Reading a nanobody interface, side chain by side chain

An arginine sits on a loop near the start of a bacterial heavy metal-binding domain-containing protein, the target here. Its positive charge adjoins a largely hydrophobic surface formed by a helix, a strand and neighboring loops. The structures and outcomes below all come from computational prediction and assessment of the interface, not from measurement.

Target: MTSNSLLDREIIGALGNVTGISATAASTDKGFRKAEQEALADIMRQGIQMGANAIVDLKMTTGSYEQQGSQWMVSKVVYYGTAVKV

Starting nanobody: QVQLVESGGGLVQAGGSLRLSCAASGRTFSLEVMGWFRQAPGKEREIVGAINLRTGSTYYADSVRGRVTISRDYAQNTVYLQMNSLKPEDTAVYYCAASELLISSLLDHEASYQYWGQGTQVTVSS

Backbone model:
């Protein structure tokens, strides 16, 4: 799929940086996919609360840490980008 | 806030055509994108295509490219999915989805859409 085929309008205003962070701290591939979907939903909610109708420069990263009382490393998914009005 | 209602599903023979409709009601003025998804038995729900409600630009999944067209009726807040050259593999429940926020790089992610219809069944017989 093309990443910007539907964003063909001039940006009227940049509202600021926005991040979405998963609620799930994942340790498996299945858990990571769920966390990705959670982070996406979160950044969308944050952008809408700021009054945005689009997010540009979207990127994804992860934060990993050792879960308290466990030998397992877990990861949260973070989406970040710029909330804008187009 | 927004309600989506699909219609137009049914039984059709392979090679045939079908047009689905998605009527949006409620606070529709804030919608930026509408999309069509489908879910075949035992499979994950997948994108069929999407339309930018402001510009009319469209996106289509590779599996249906050249066989489907998404269009809109500006007066009625209705989006259509025209499907041609239907195959048994197109048998699925088809869902309309919409969002007030456009994330063009993730049009195929279900989480990019805030509102969903109940779905309409399309069955393509061989």
């Amino acid at each position: 799929m093309t990443s910007n085929s539907l964003l063909d309008r001039e940006i009227i205003g940049a509202l600021g940086n926005v991040t979405g962070i998963s609620a799930t701290a994942a340790s498996t591939d299945k858990g990571f996919r769920k966390a990705e979907q959670e982070a996406l939903a979160d950044i969308m909610r944050q952008g809408i609360q700021m009054g945005a109708n689009a997010i540009v420069d979207l990127k994804m990263t992860t934060g990993s840490y050792e879960q308290q009382g466990s030998q397992w490393m877990v990861s949260k998914v973070v989406y970040y980008g710029t909330a804008v009005k187009v | 806030q927004v309600q989506l209602v699909e219609s137009g599903g049914g039984l059709v023979q392979a090679g045939g055509s079908l047009r689905l409709s998605c009527a949006a009601s409620g606070r529709t003025f804030s919608l930026e994108v509408m999309g069509w998804f489908r879910q075949a038995p035992g499979k994950e729900r997948e994108i069929v295509g999407a339309i930018n409600l402001r510009t009319g630009s469209t996106y289509y999944a590779d599996s249906v490219r050249g066989r489907v067209t998404i269009s809109r009726d500006y007066a009625q807040n209705t989006v259509y999915l025209q499907m041609n050259s239907l195959k048994p593999e197109d048998t699925a429940v088809y869902y309309c989805a919409a969002s007030e926020l456009l994330i063009s790089s993730l049009l195929d992610h279900e989480a990019s859409y805030q509102y969903w219809g109940q779905g309409t069944q399309v069955t393509v017989s061989s």

Numbering is sequential along each chain, without an antibody scheme. The binder's CDR2 lies beside the target's Leu6, Asp8 and Arg9. In CDR3, Leu102 pairs its backbone with the target's Asn53 and Ile55, while neighboring side chains cover the target's Leu40, Met44 and Ile48. Each round makes replacements in the binder and compares the result with the best design so far.

Q: What do S99D and D108G do together in CDR3?

A: They are expected to hurt, and the starting design stays. The binder's Ser99 only grazes the target's Met44, and its Asp108 has no lasting contact. The variant cannot be placed reliably on the target, so contacts offer no explanation, though either position might support the loop's shape.

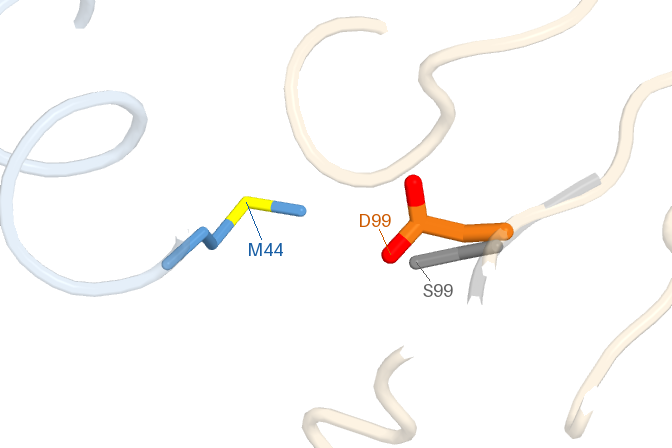
S99D near the target's Met44, with the old side chain gray, the new one orange and target residues blue. In every panel, a dashed line is a polar contact in that particular model; the text counts only contacts that most of the models share.

Q: How does R54L in CDR2 fare with S112V in CDR3?

A: The calculation is indifferent, so neither is kept. Leucine rests against the target's Arg9, removing a close pairing of positive charges, and valine reaches the target's Leu40 and Met44. Meanwhile the binder's Gln114 loses Met44, which may offset any gain.

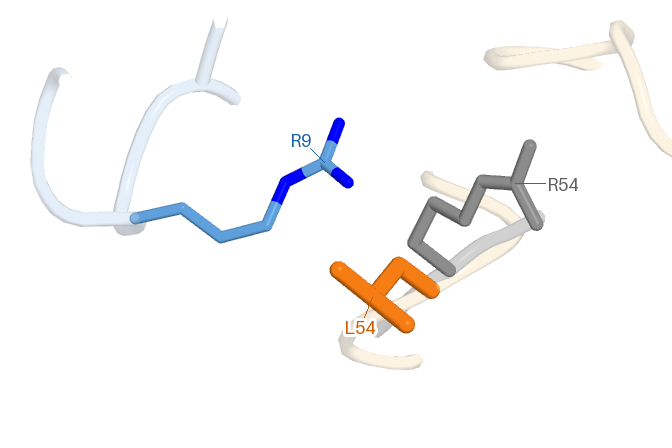
R54L beside the target's Arg9.

Q: What follows from S57H in CDR2?

A: Little change is expected, and serine stays. Its hydrogen bond to the target's Asp8 gives way to one from histidine to the backbone of the target's Ser5, apparently an even trade.

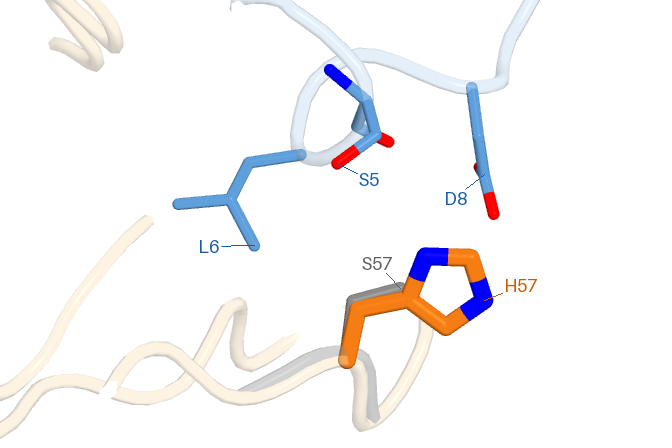
S57H with the target's Ser5, Leu6 and Asp8.

Q: Does shortening a CDR3 side chain with L101V matter?

A: It comes out about level and is not adopted. Valine loses the target's Met44 and Gly47 but retains Ile48, Ala54 and Ile55. A smaller hydrophobic group seems sufficient between helix and strand.

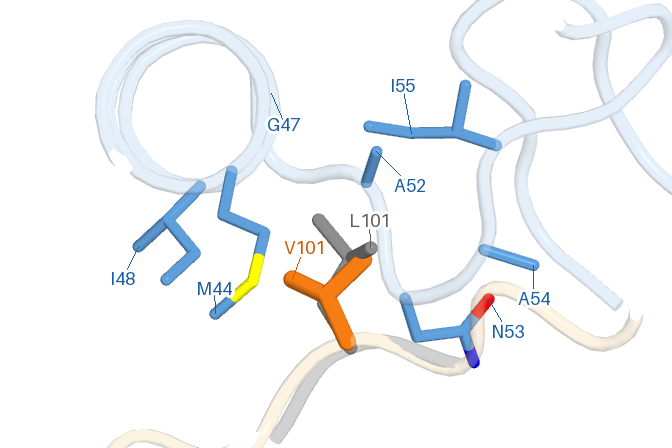
L101V among the target's Met44, Ile48, Ala54, Ile55 and their neighbors.

Q: What about a larger CDR3 ring, through Y113W?

A: It is neither favored nor disfavored, so tyrosine remains. Both rings merely brush the target's Met44. Elsewhere, the binder's His109 gains a hydrogen bond to the target's Glu36, with no clear benefit.

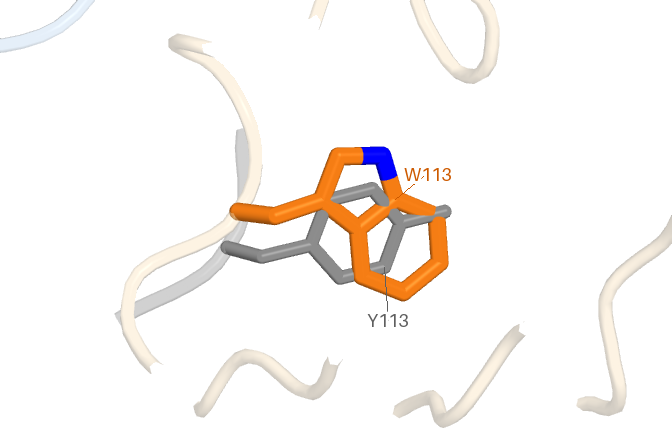
Y113W, with no target residue near enough to draw.

Q: How do R54Y and Y59F combine in CDR2?

A: No real difference is predicted, and both are set aside. Tyrosine lies against the target's Arg9, while phenylalanine contacts the target's Leu6 in place of Met1. Again, removing the binder's Arg54 brings no net gain, suggesting that its repulsion costs little.

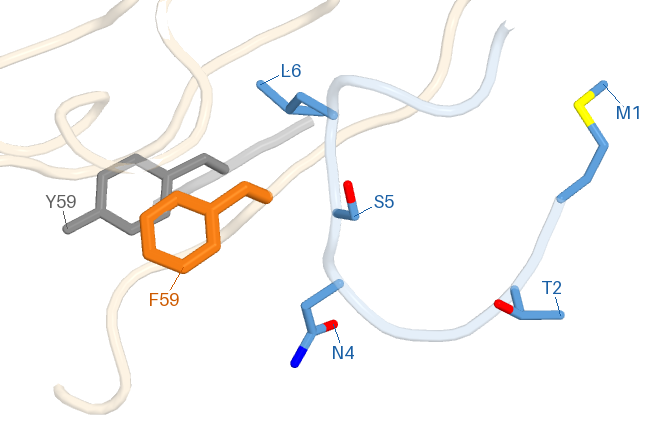
Y59F with the target's Met1, Asn4, Leu6 and nearby residues.

Q: What happens with L106F and Y113F in CDR3?

A: The calculation finds little to choose, and the starting design stands. Phenylalanine at 106 keeps the target's Leu58 and Tyr79 but loses Leu40, so more bulk buys no more coverage. The binder's position 113 remains marginal to the target's Met44.

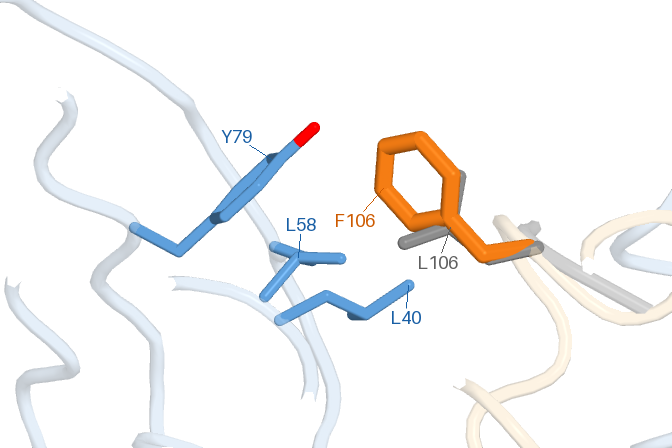
L106F with the target's Leu40, Leu58 and Tyr79.

Q: Does T58N in CDR2 make a difference?

A: Essentially none is expected, so threonine stays. It skims the target's Leu6, and asparagine skims Ser5 and Leu6. Neither polar side chain engages the loop closely.

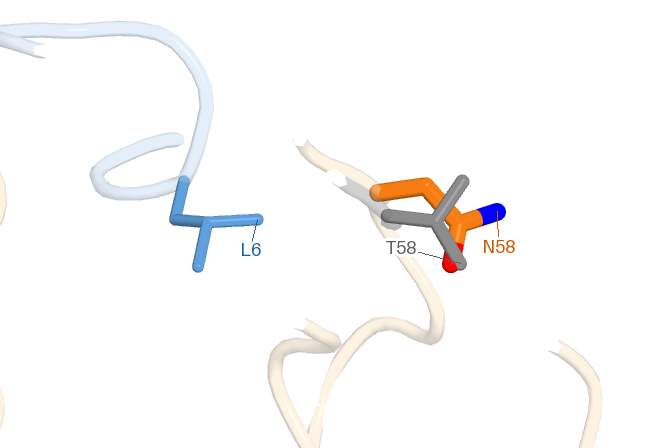
T58N near the target's Leu6.

Q: What does H109Y do in CDR3?

A: It is strongly favored by the calculation and becomes the best design so far. Histidine rests on the target's Leu40. Tyrosine keeps that contact, lies against the target's Glu36 and hydrogen-bonds to it. A longer aromatic side chain with a polar tip plausibly suits this helix, where a leucine sits one turn from an acid. The gain comes despite the binder's Leu106 losing the target's Tyr79, and its Ala111 losing Leu40.

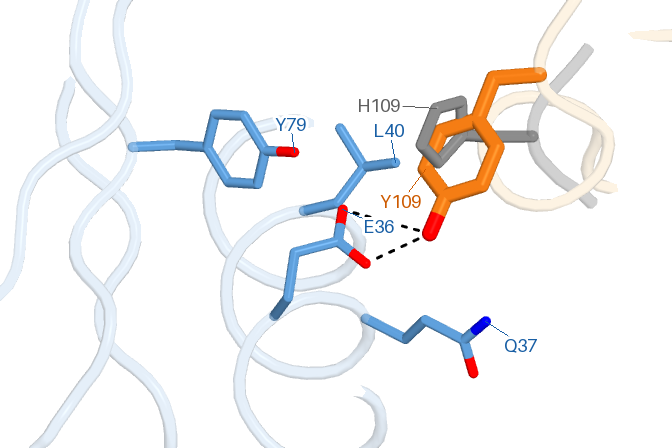
H109Y with the target's Glu36, Gln37, Leu40 and Tyr79.

Q: How do Y109Q and Q114N fare in CDR3?

A: They are expected to hurt badly, so the Tyr109 design stays. Glutamine at 109 still touches the target's Leu40 but hydrogen-bonds to Gln37, abandoning Glu36. Position 114 is peripheral before and after. Losing the ring and its Glu36 contacts is the likelier cause, though the pair does not isolate it.

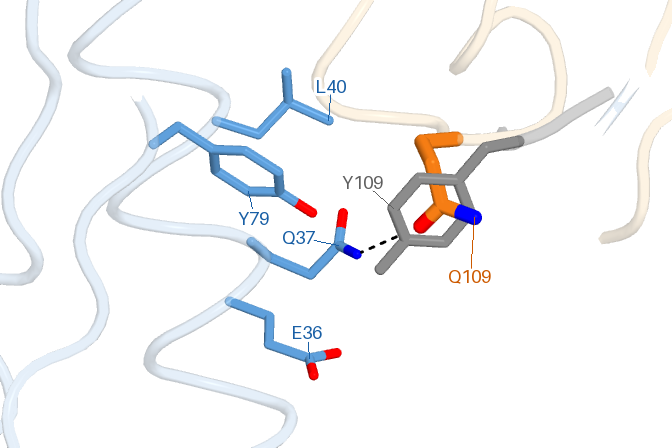
Y109Q with the target's Glu36, Gln37, Leu40 and Tyr79.

Q: What does a positive charge from S57R do in CDR2?

A: The prediction hardly moves, and serine is retained. Arginine lies against the target's Asp8 and turns a hydrogen bond into a salt bridge. The cost of ordering and desolvating a long side chain may cancel that attraction.

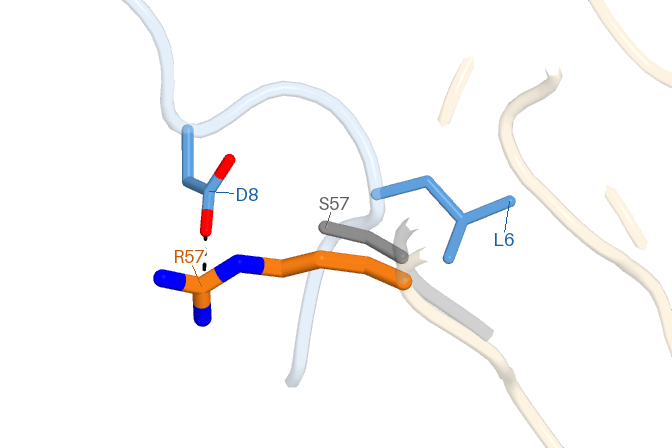
S57R with the target's Leu6 and Asp8.

Q: What comes of N52D with Y59F in CDR2?

A: The pair is expected to help, and both join the best design so far. The binder's Asn52 contacts the target's Leu6 and hydrogen-bonds to its backbone, whereas aspartate forms a salt bridge with the target's Arg9. That arginine also gains a salt bridge and a backbone hydrogen bond with the binder's Glu32, plus contact with its Leu102. Phenylalanine moves from the target's Met1 to Asn4 and Leu6. Surrounding Arg9 with acids is a plausible explanation, but neither replacement is tested alone.

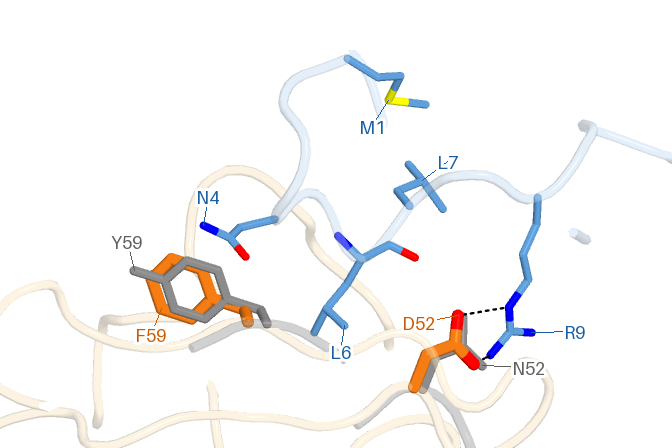
N52D and Y59F with the target's Met1, Asn4, Leu6, Leu7 and Arg9.

Q: How does T55L in CDR2 fare with Y109D in CDR3?

A: The calculation disfavors them, and neither is kept. Leucine adds the target's Asp8 to an existing Arg9 contact, while the binder's Ser57 loses its hydrogen bond to Asp8. Aspartate at 109 holds neither the target's Glu36 nor Leu40. It is short and may be repelled by Glu36, although either replacement could contribute to the loss.

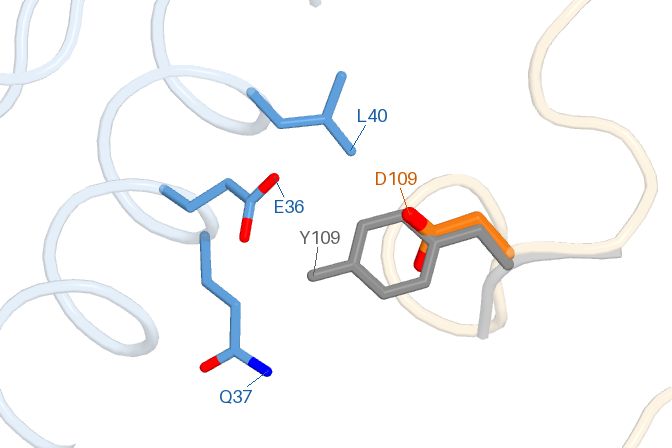
Y109D with the target's Glu36, Gln37 and Leu40.

Q: What is the effect of S112A and Q114N in CDR3?

A: They are expected neither to help nor to hurt, and are dropped. Alanine, like serine, only skims the target's Leu40 and Met44, while the shorter asparagine loses Met44. This tolerance points toward Y109Q as the trouble in the earlier pairing with Q114N.

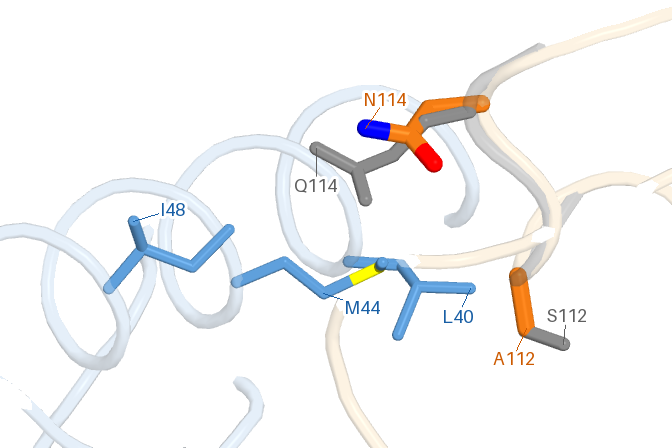
S112A and Q114N with the target's Leu40, Met44 and Ile48.

Q: What happens when D52N in CDR2 accompanies Y109Q in CDR3?

A: They are heavily disfavored by the calculation, so the best design so far stands. Asparagine loses the salt bridge to the target's Arg9 and finds no stable partner. The binder's Glu32 loses its backbone hydrogen bond to that arginine, and its Leu102 loses contact too. Glutamine again trades the target's Glu36 for Gln37. Two contact regions change together, so their shares of the loss are unknown.

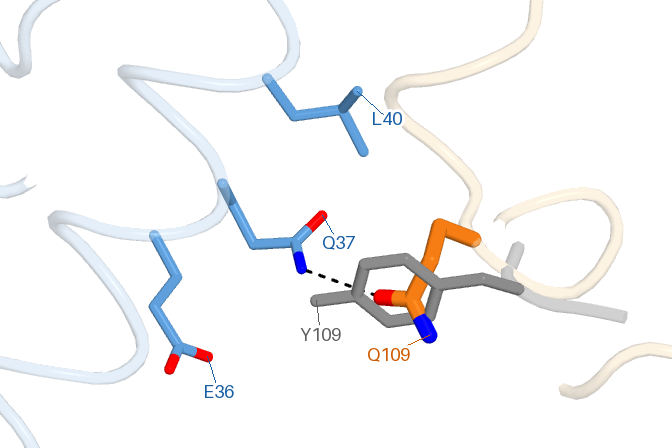
Y109Q with the target's Glu36, Gln37 and Leu40.

Q: What does a hydrophobic replacement, E100L, do in CDR3?

A: The calculation shows no preference, so glutamate stays. It hardly reaches the target's Ile48 and Asn53, whereas leucine settles against Ile48. This added contact at the rim apparently counts for little.

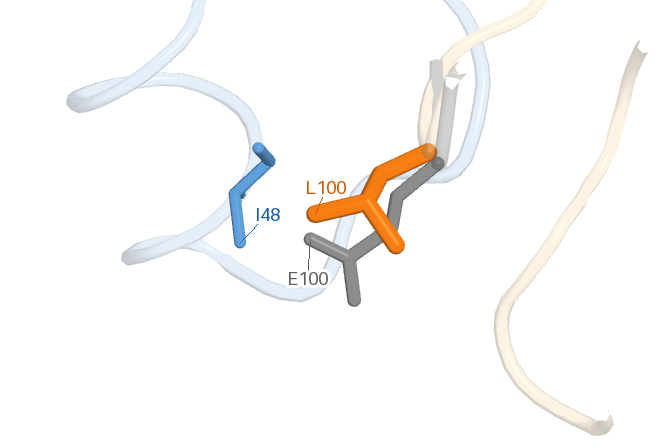
E100L beside the target's Ile48.

Q: Do S104A and S112A in CDR3 change anything?

A: The expected effect is negligible, and both serines remain. The binder's position 104 shifts from the target's Leu7 to Asn4, position 112 stays peripheral, and its Thr55 loses the target's Arg9. Neither hydroxyl appears essential.

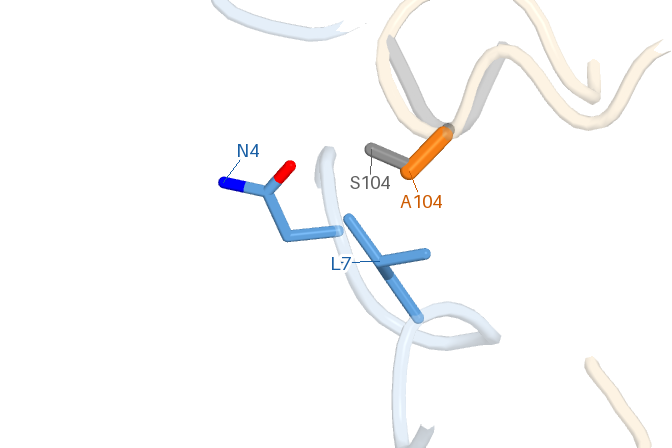
S104A with the target's Asn4 and Leu7.

Q: How does E32Q fare in CDR1?

A: It is judged about equal and is not carried forward. Glutamine replaces the salt bridge to the target's Arg9 with a hydrogen bond and keeps the backbone bond. It still touches the target's Asn53 but no longer hydrogen-bonds to it. With the binder's Asp52 present, a second negative charge may be dispensable.

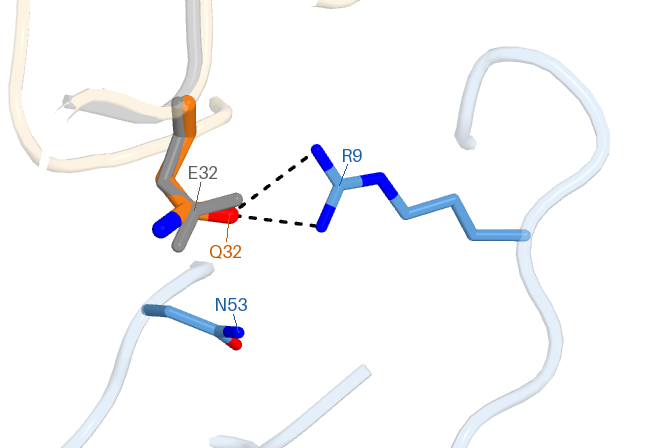
E32Q with the target's Arg9 and Asn53.

Q: What does S112A do by itself in CDR3?

A: No appreciable effect is expected, and serine stays. Both small side chains sit at the fringe of the target's Leu40 and Met44, leaving little to gain or lose.

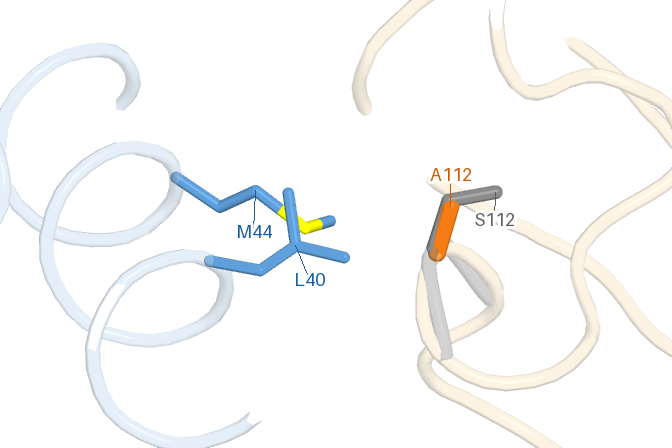
S112A near the target's Leu40 and Met44.

The best design overall carries N52D, Y59F and H109Y. The calculation favors it strongly over the start, with moderate confidence in the modelled interface.

Final nanobody: QVQLVESGGGLVQAGGSLRLSCAASGRTFSLEVMGWFRQAPGKEREIVGAIDLRTGSTFYADSVRGRVTISRDYAQNTVYLQMNSLKPEDTAVYYCAASELLISSLLDYEASYQYWGQGTQVTVSS

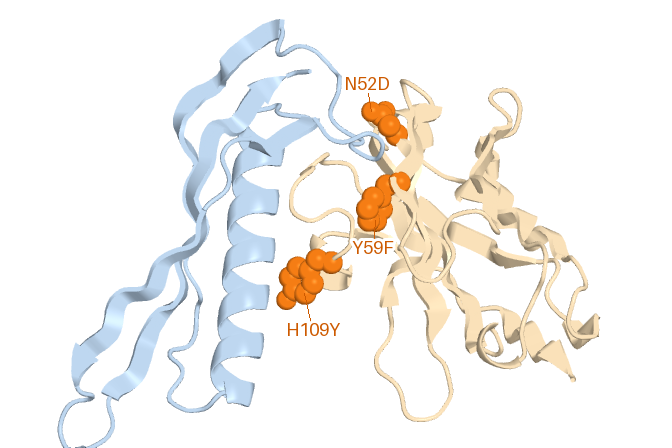
The final complex, with the target pale blue, the binder pale orange and side chains that differ from the start as orange spheres.

For this target, the predictions most clearly favor tyrosine at binder position 109, covering the target's Leu40 and hydrogen-bonding to Glu36. They also favor aspartate at 52 facing the target's Arg9, together with phenylalanine at 59 against Leu6. At binder position 32, either glutamate or glutamine can partner Arg9.

The modelled core is hydrophobic. The binder's Leu101 and Ile103 cover the target's Met44 and Ile55, its Leu102 pairs with the strand backbone, and its Leu106 and Leu107 meet the target's Leu58 and Leu6, respectively. Valine at 101 and phenylalanine at 106 are tolerated.

The predictions argue against combining S99D with D108G, and against glutamine or aspartate at 109, though those two appear only alongside other replacements. Extra hydrophobic contact at the rim, or a salt bridge to the target's Asp8, brings no predicted gain.